# Substitutions in a minibinder for an anti-sigma factor antagonist

The binder covers a mostly helical surface of an anti-sigma factor antagonist from Phycisphaerae, where hydrophobic side chains lie among polar and charged ones. All structures and binding effects described here are computed, and none has been measured.

Target: MSEETSVIKISEDGDVKKVAFSQPNIIDETTIHQIGKDVLALIDGFERPKLLISFHGVQHMSSAALGVLITCHNRVRVKNGQLYLCDISKQIFEIFKITKLNKMFQIVDTTDVAMKSFK

Starting binder, 66 residues: NKKIIKKIIKLFDFFADLLKDEVKKLKKAKSKEEIEEAIENAETYIDLLVDAVEDVIKEEREEEKQ

Predicted structure:
């Protein structure tokens, strides 16, 4: 039996929920499904959720992983919450640009900037 | 040209994978909420794809004029 490993880390700073990734490659479909369930449960637990997702250390993401982000965006929007993404590498940001995800998401450079952006 | 076609193929591949995921969710959906979420996601993917393809085509036309 392999040791269970957390792929995301959840923390709090005030009323902001912070999600970070523990792995550089977010590609495995089973892992991505679990990430989706965990983050969506976090979103559903609050009215007007404030969510920050940091991509520090993330080098590759599959289309499925990006699809989870889109679902999170839509659900946060329905709940009148706020979602910021930060620490996105140059390589991943190019994917965001060509797919127009950069226009859909609120993207800032660092966690510190994101924390100042929440209302 | 070949560069434009390559970009469009990559965009189609990317969003086709996402749409296939929503089809799988619809096949397993048991609630109205699950169905509505999958449709909203699919609509988002289609809107993004159209916008992205339009930009690729506009970018190529501007290069041809120069």
């Amino acid at each position: 039996m392999s040791e269970e490993t957390s792929v995301i880390k959840i923390s709090e700073d005030g009323d902001v929920k912070k999600v970070a990734f523990s792995q550089p490659n977010i590609i495995d479909e089973t892992t991505i499904h679990q990430i989706g369930k965990d983050v969506l449960a976090l979103i559903d637990g609050f009215e007007r959720p404030k969510l920050l997702i940091s991509f520090h250390g993330v080098q590759h993401m599959s289309s499925a992983a990006l699809g989870v982000l889109i679902t999170c965006h839509n659900r946060v929007r329905v709940k009148n919450g706020q979602l910021y993404l930060c620490d996105i590498s140059k390589q991943i940001f190019e994917i965001f640009k060509i797919t127009k995800l950069n226009k859909m998401f609120q993207i800032v450079d660092t966690t510190d900037v994101a924390m100042k952006s929440f209302k | 040209n070949k560069k434009i076609i390559k970009k469009i193929i990559k965009l189609f591949d990317f969003f086709a994978d996402l749409l296939k995921d929503e089809v799988k969710k619809l096949k397993k959906a048991k609630s109205k909420e699950e169905i509505e979420e999958a449709i909203e996601n699919a609509e988002t993917y289609i809107d993004l794809l159209v916008d992205a393809v339009e930009d690729v085509i506009k970018e190529e036309r501007e290069e041809e004029k120069q």

Initially, the binder's first helix lies against target S63, L66, I98 and T99, while its second runs past target I70, T71, N74 and K100. Substitutions always refer to the binder. Each candidate is compared with its parent, the best design so far.

## L48E

Q: Binder L48, in the second helix, rests against target K100. True or false: L48E would boost predicted affinity.

A: False; predicted affinity goes down, and the parent stays. The candidate has no reliable pose. Glutamate could in principle pair with lysine, but a charge may be poorly suited to the hydrophobic surface nearby.

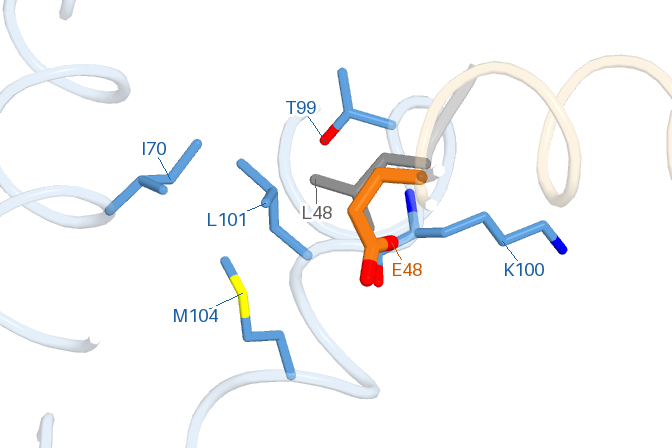
L48E near target I70, K100 and M104, with the old side chain gray, the new one orange and target residues blue. Throughout, dashed lines are the polar contacts of just the one model drawn; only those that persist from model to model count as bonds in the text.

## T44V

Q: Binder T44, in the second helix, touches target I70. Is T44V tolerated without loss of predicted affinity?

A: No, predicted affinity is lost, and T44V is dropped. Valine touches target M104 instead. It matches threonine in size but lacks the hydroxyl, which may matter near polar target N74.

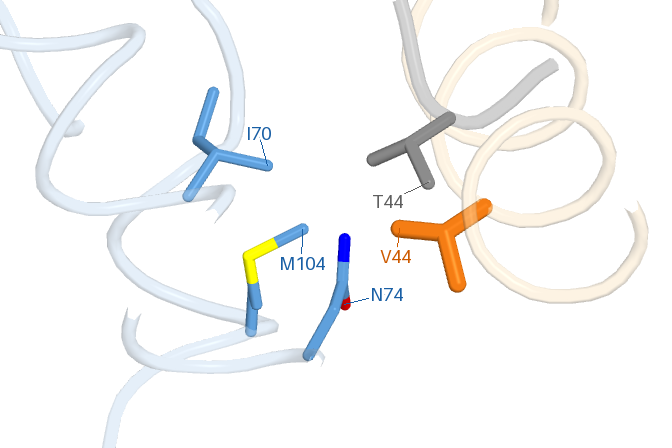
T44V with target I70, N74 and M104.

## L26I

Q: Binder L26, in the first helix, makes no lasting target contact. Will L26I let the binder engage more strongly?

A: No, about as strongly in the model, so the parent stays. Isoleucine makes no lasting contact either, and a conservative swap away from the interface probably changes little.

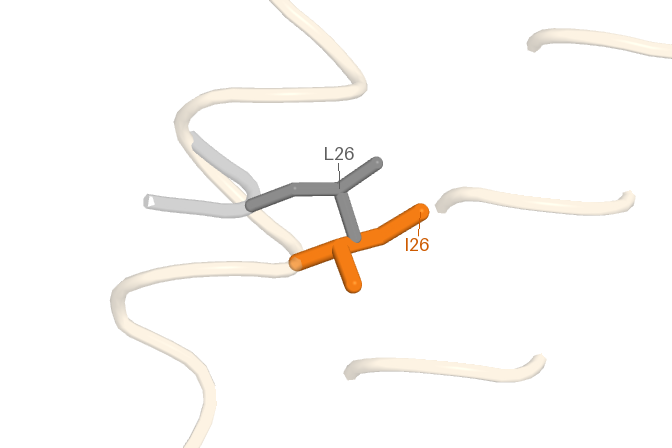
L26I, with no target residue close enough to draw.

## E40H and A52D

Q: In the binder's second helix, E40 touches target N74 and forms a salt bridge with R77, while A52 meets target K100. Is the E40H/A52D candidate tighter or looser than the parent?

A: Far looser by prediction, and it is discarded. No dependable pose emerges. Losing the salt bridge or crowding a charge into alanine's space could be responsible; the two effects cannot be separated.

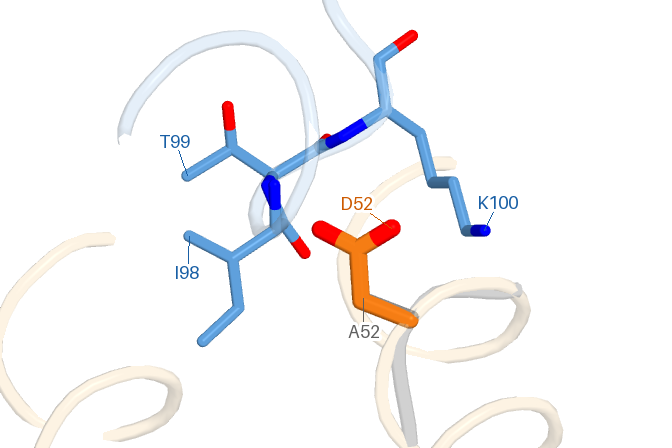
A52D laid onto the parent's pose, with target I98, T99 and K100.

## D17Q

Q: Binder D17, in the first helix, only grazes target S63. If the binder carried D17Q, would binding get stronger?

A: No, predicted binding would stay about the same, and D17 remains. Glutamine also just grazes the serine, suggesting that the charge here matters little.

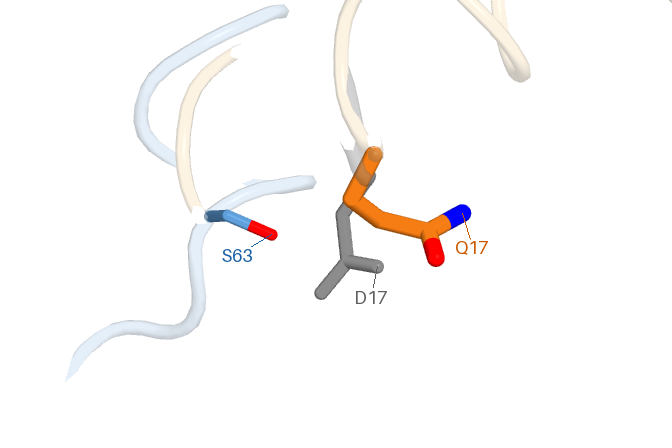
D17Q beside target S63.

## D21R

Q: Binder D21, in the first helix, sits close to target E29, another negative charge. Assess whether D21R damages binding.

A: It doesn't; predicted binding improves, and this candidate becomes the parent. Arginine forms a salt bridge with target E29 and lies against A64, while binder D17 gains a hydrogen bond to target S63. Turning repulsion into attraction is the likely benefit.

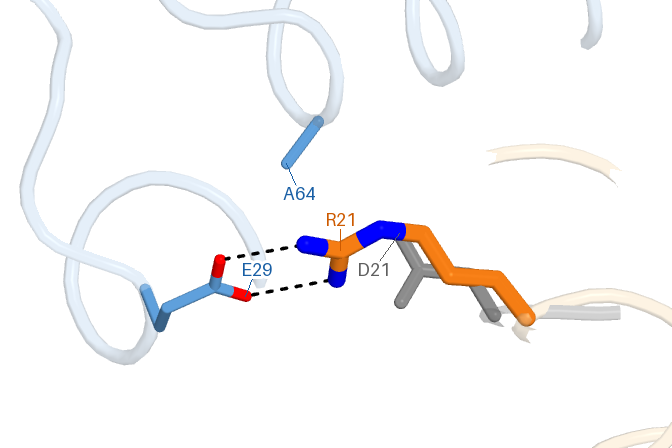
D21R with target E29 and A64.

## K7M and L11F

Q: In the binder's first helix, K7 has no stable target contact, while L11 nestles against target I98 and T99. True or false: K7M with L11F would raise predicted affinity.

A: False; predicted affinity falls sharply, and neither is kept. Methionine stays out of contact, and phenylalanine retains target I98 but loses T99. The ring may fit poorly, though K7M could also contribute.

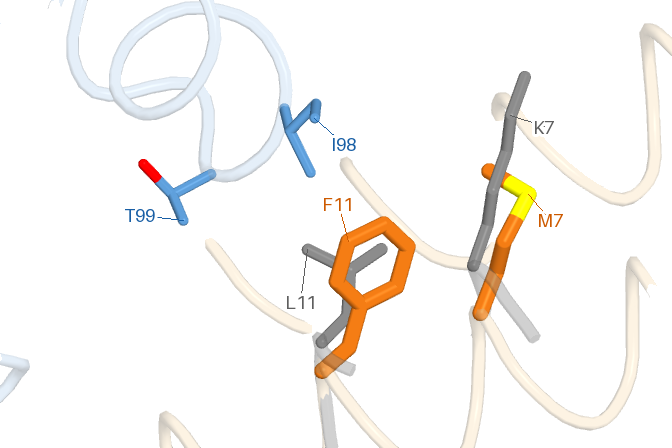
L11F and K7M, with target I98 and T99.

## F15L

Q: Binder F15, in the first helix, leans on target T99. Is F15L tolerated without loss of affinity?

A: No, the predicted loss is large, so F15 stays. The model cannot place this candidate with confidence. Leucine is hydrophobic too, but perhaps too small to fill the ring's space between the helices and the target.

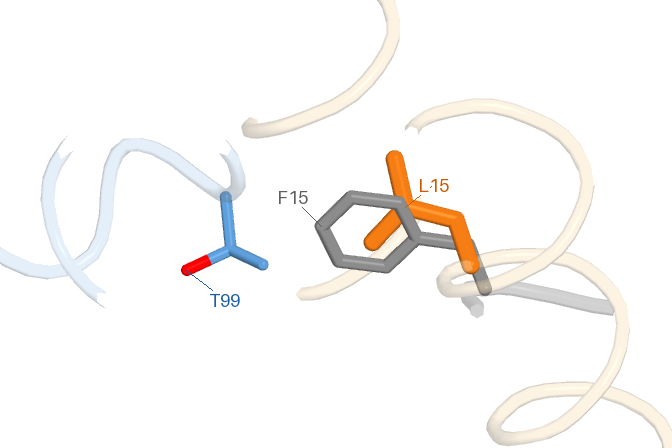
F15L beside target T99.

## A52Q

Q: In this parent, binder A52 lightly brushes target I98 and K100. Will A52Q let the binder engage more strongly?

A: No, far less strongly in the model, and alanine is retained. Glutamine touches target K100 and hydrogen-bonds to the T99 backbone. However, binder F15, E37 and E40 lose their contacts with target T99, T71 and N74, respectively. The longer side chain probably pushes the binder out of place.

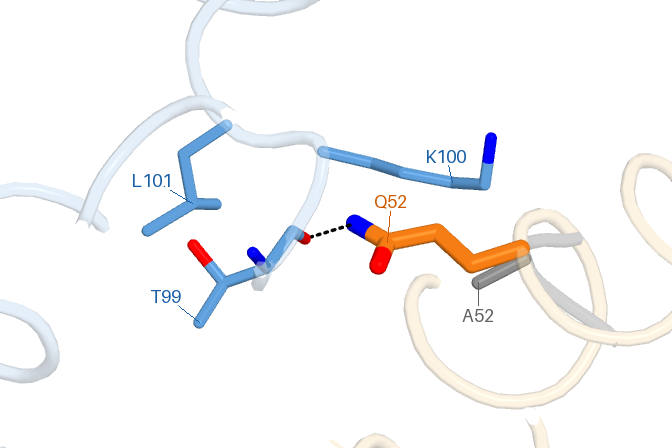
A52Q with target T99, K100 and L101, the old binder laid onto the new pose.

## D55E

Q: Binder D55, in the second helix, lies against target K100 and forms a salt bridge with it. Is the D55E candidate tighter or looser than the parent?

A: Looser by prediction, so the parent stands. Glutamate preserves both interactions, but binder D51 loses a salt bridge with target K103. In this setting, the extra length may disturb neighboring charge pairs.

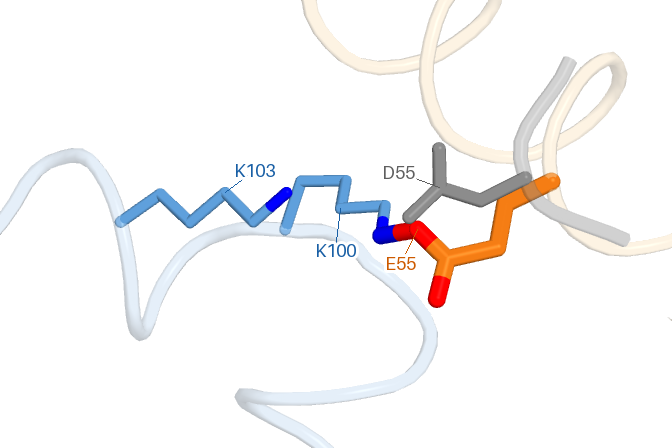
D55E with target K100 and K103.

## L48W

Q: Binder L48 still rests against target K100. If the binder carried L48W, would binding get stronger?

A: No, it is predicted to weaken, and L48W is dropped. Tryptophan reaches target K100, L101, K103 and M104. Other contacts appear, including binder K10 with target I98, but binder L11, F15 and E37 lose target I98, T99 and T71, respectively. The bulky ring may rearrange the interface without enough in return.

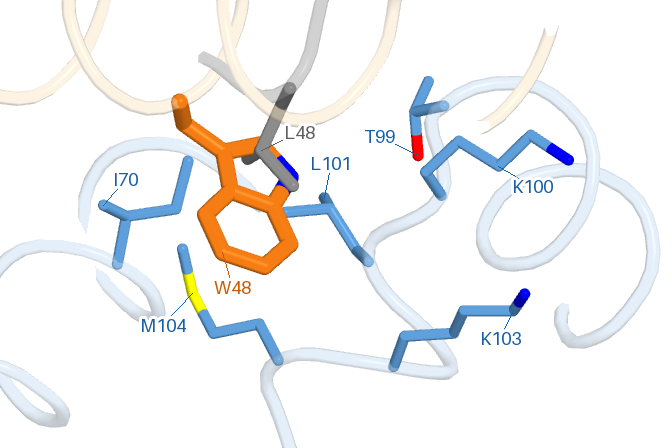
L48W with target K100, L101, K103 and M104 among the residues shown.

## L48Y

Q: Assess whether L48Y, replacing the same binder leucine beside target K100, damages binding.

A: It doesn't; predicted binding improves greatly, giving a new parent. The pose shifts, and tyrosine settles against target I70, H73, N74 and M104, hydrogen-bonding to H73 and the N74 backbone. Binder F14 and F15 gain target I70, and binder K10 gains I98.

The contacts lost with tryptophan are lost here too. The likely difference is that tyrosine pairs an uncharged ring with a well-placed hydroxyl, a combination that leucine, glutamate and tryptophan all lack.

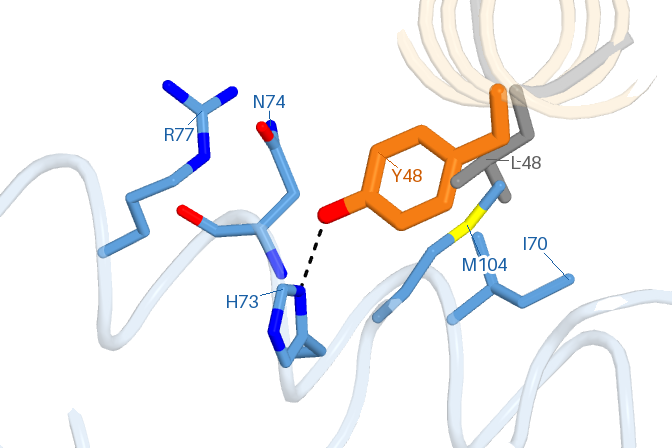
L48Y with target I70, H73, N74 and M104, the old binder laid onto the new pose.

## L11I and D55E

Q: Binder L11 now touches target T99 and K100, and binder D55 keeps its salt bridge to K100. True or false: L11I with D55E would boost predicted affinity.

A: True, predicted affinity goes up, and both are carried forward. Isoleucine only skims target I98, T99 and K100. Glutamate lies along target K100 and K103 without the salt bridge. Binder F14 gains target L101 and binder D51 gains M104, so better packing nearby may explain the result. D55E alone was unfavorable in an earlier parent, but the pose has since changed, and neither substitution can claim the credit.

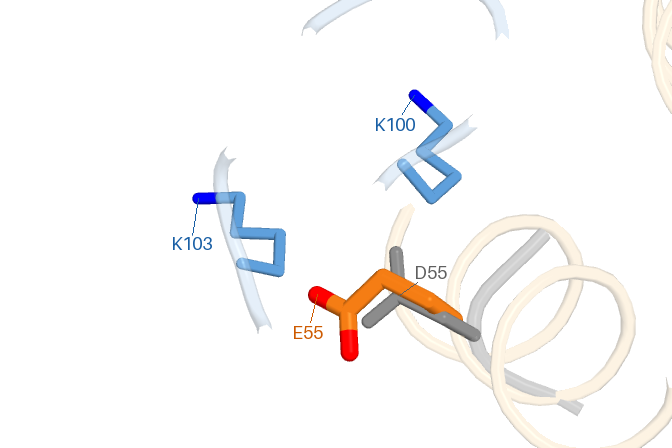
D55E with target K100 and K103.

## E59W

Q: Binder E59, in the second helix, forms a salt bridge with target K100. Is E59W tolerated without loss of affinity?

A: No, predicted affinity drops, and E59 stays. Tryptophan finds no lasting target contact, so the charge pair seems to be given up for nothing.

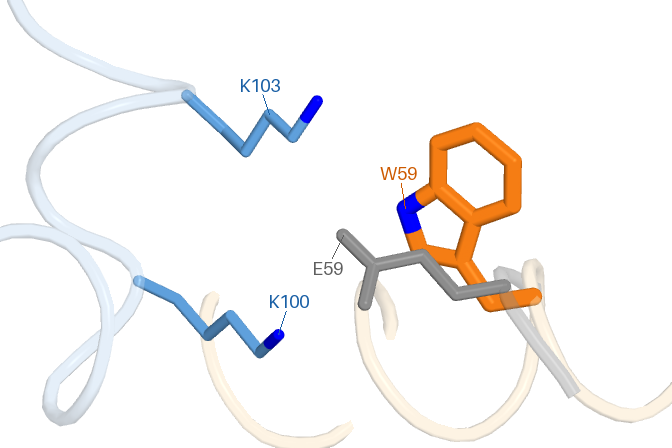
E59W near target K100 and K103.

## L18F and A52E

Q: Binder L18, in the first helix, covers target S63 and G67, while binder A52 meets target K100. Will L18F with A52E let the binder engage more strongly?

A: No, far less strongly by prediction, and both are discarded. Phenylalanine adds target L66, while glutamate merely brushes target T99 through L101 and M104. Binder F14 and D17 lose target S63, and binder K10 loses I98. Crowding at position 52 would agree with the A52Q result, but L18F may share the blame.

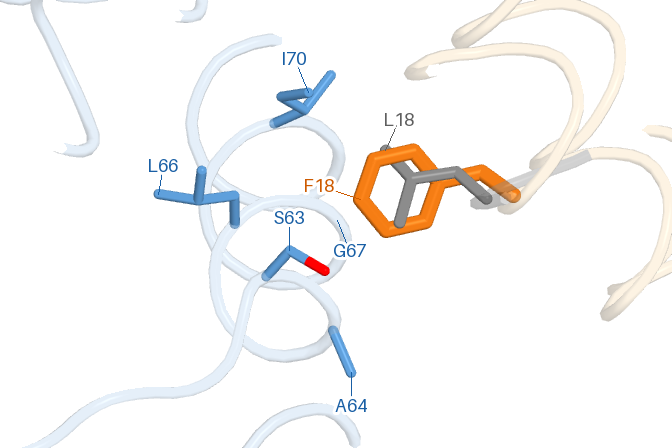
L18F with target S63, L66 and G67 among the residues shown.

## E55K

Q: Binder E55 lies along target K100 and K103. Is the E55K candidate tighter or looser than the parent?

A: Neither; predicted affinity roughly matches the parent's, and E55 remains. Lysine touches target K103 and M104. That reversing the charge matters so little suggests this position contributes mainly through packing in the current pose.

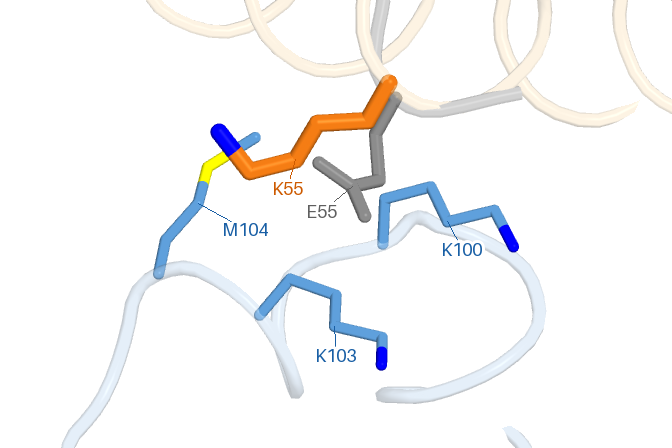
E55K with target K100, K103 and M104.

## D17Q and Y45S

Q: Binder D17 hydrogen-bonds to target S63. Binder Y45, in the second helix, covers target G67, I70 and T71 and hydrogen-bonds to the G67 backbone. With D17Q and Y45S, would binding get stronger?

A: No, it is predicted to weaken, so the parent is kept. Glutamine preserves the hydrogen bond, but serine makes no steady contact. Binder L18 and N41 lose target S63 and T71, respectively. Removing the ring is the likelier cause, since D17Q alone was neutral, although in an earlier parent.

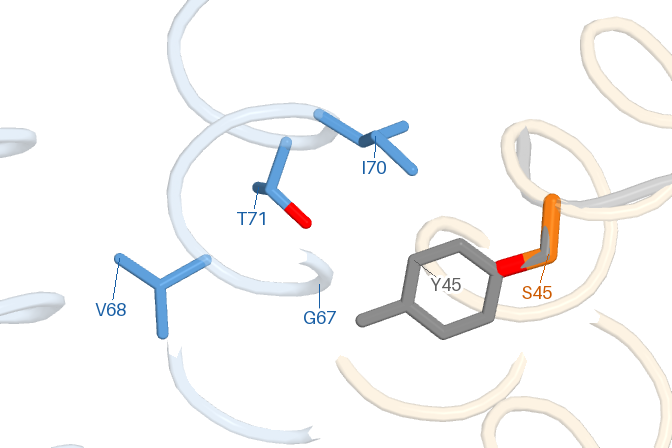
Y45S with target G67, V68, I70 and T71.

## The resulting design

The best design carries L11I, D21R, L48Y and D55E. It has a confidently modelled interface and is predicted to bind far better than the start.

Final binder: NKKIIKKIIKIFDFFADLLKREVKKLKKAKSKEEIEEAIENAETYIDYLVDAVEEVIKEEREEEKQ

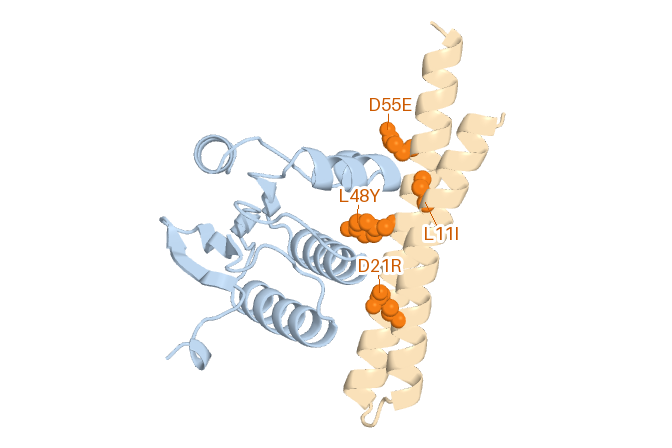
The final complex, with the target pale blue, the binder pale orange and the substituted side chains as orange spheres.

## What this target wants

The predictions favor aromatic side chains around target I70: phenylalanine at binder positions 14 and 15, and tyrosine at 45 and 48. The tyrosines supply hydrogen bonds as well as packing, and Y48 gives the clearest gain from a single substitution. Binder L18 covers target S63 and G67, and binder T44 hydrogen-bonds to target N74.

At the edges, they favor complementary charges, with binder R21 facing target E29 and binder E59 facing target K100. Binder position 55 is more forgiving in the final pose.

They disfavor glutamate or tryptophan at binder position 48, valine at 44, leucine at 15 and tryptophan at 59. Position 52 appears best left small, and position 11 aliphatic, though much of that evidence comes from paired substitutions. Extra contacts from one side chain seem to help only when the rest of the interface still fits.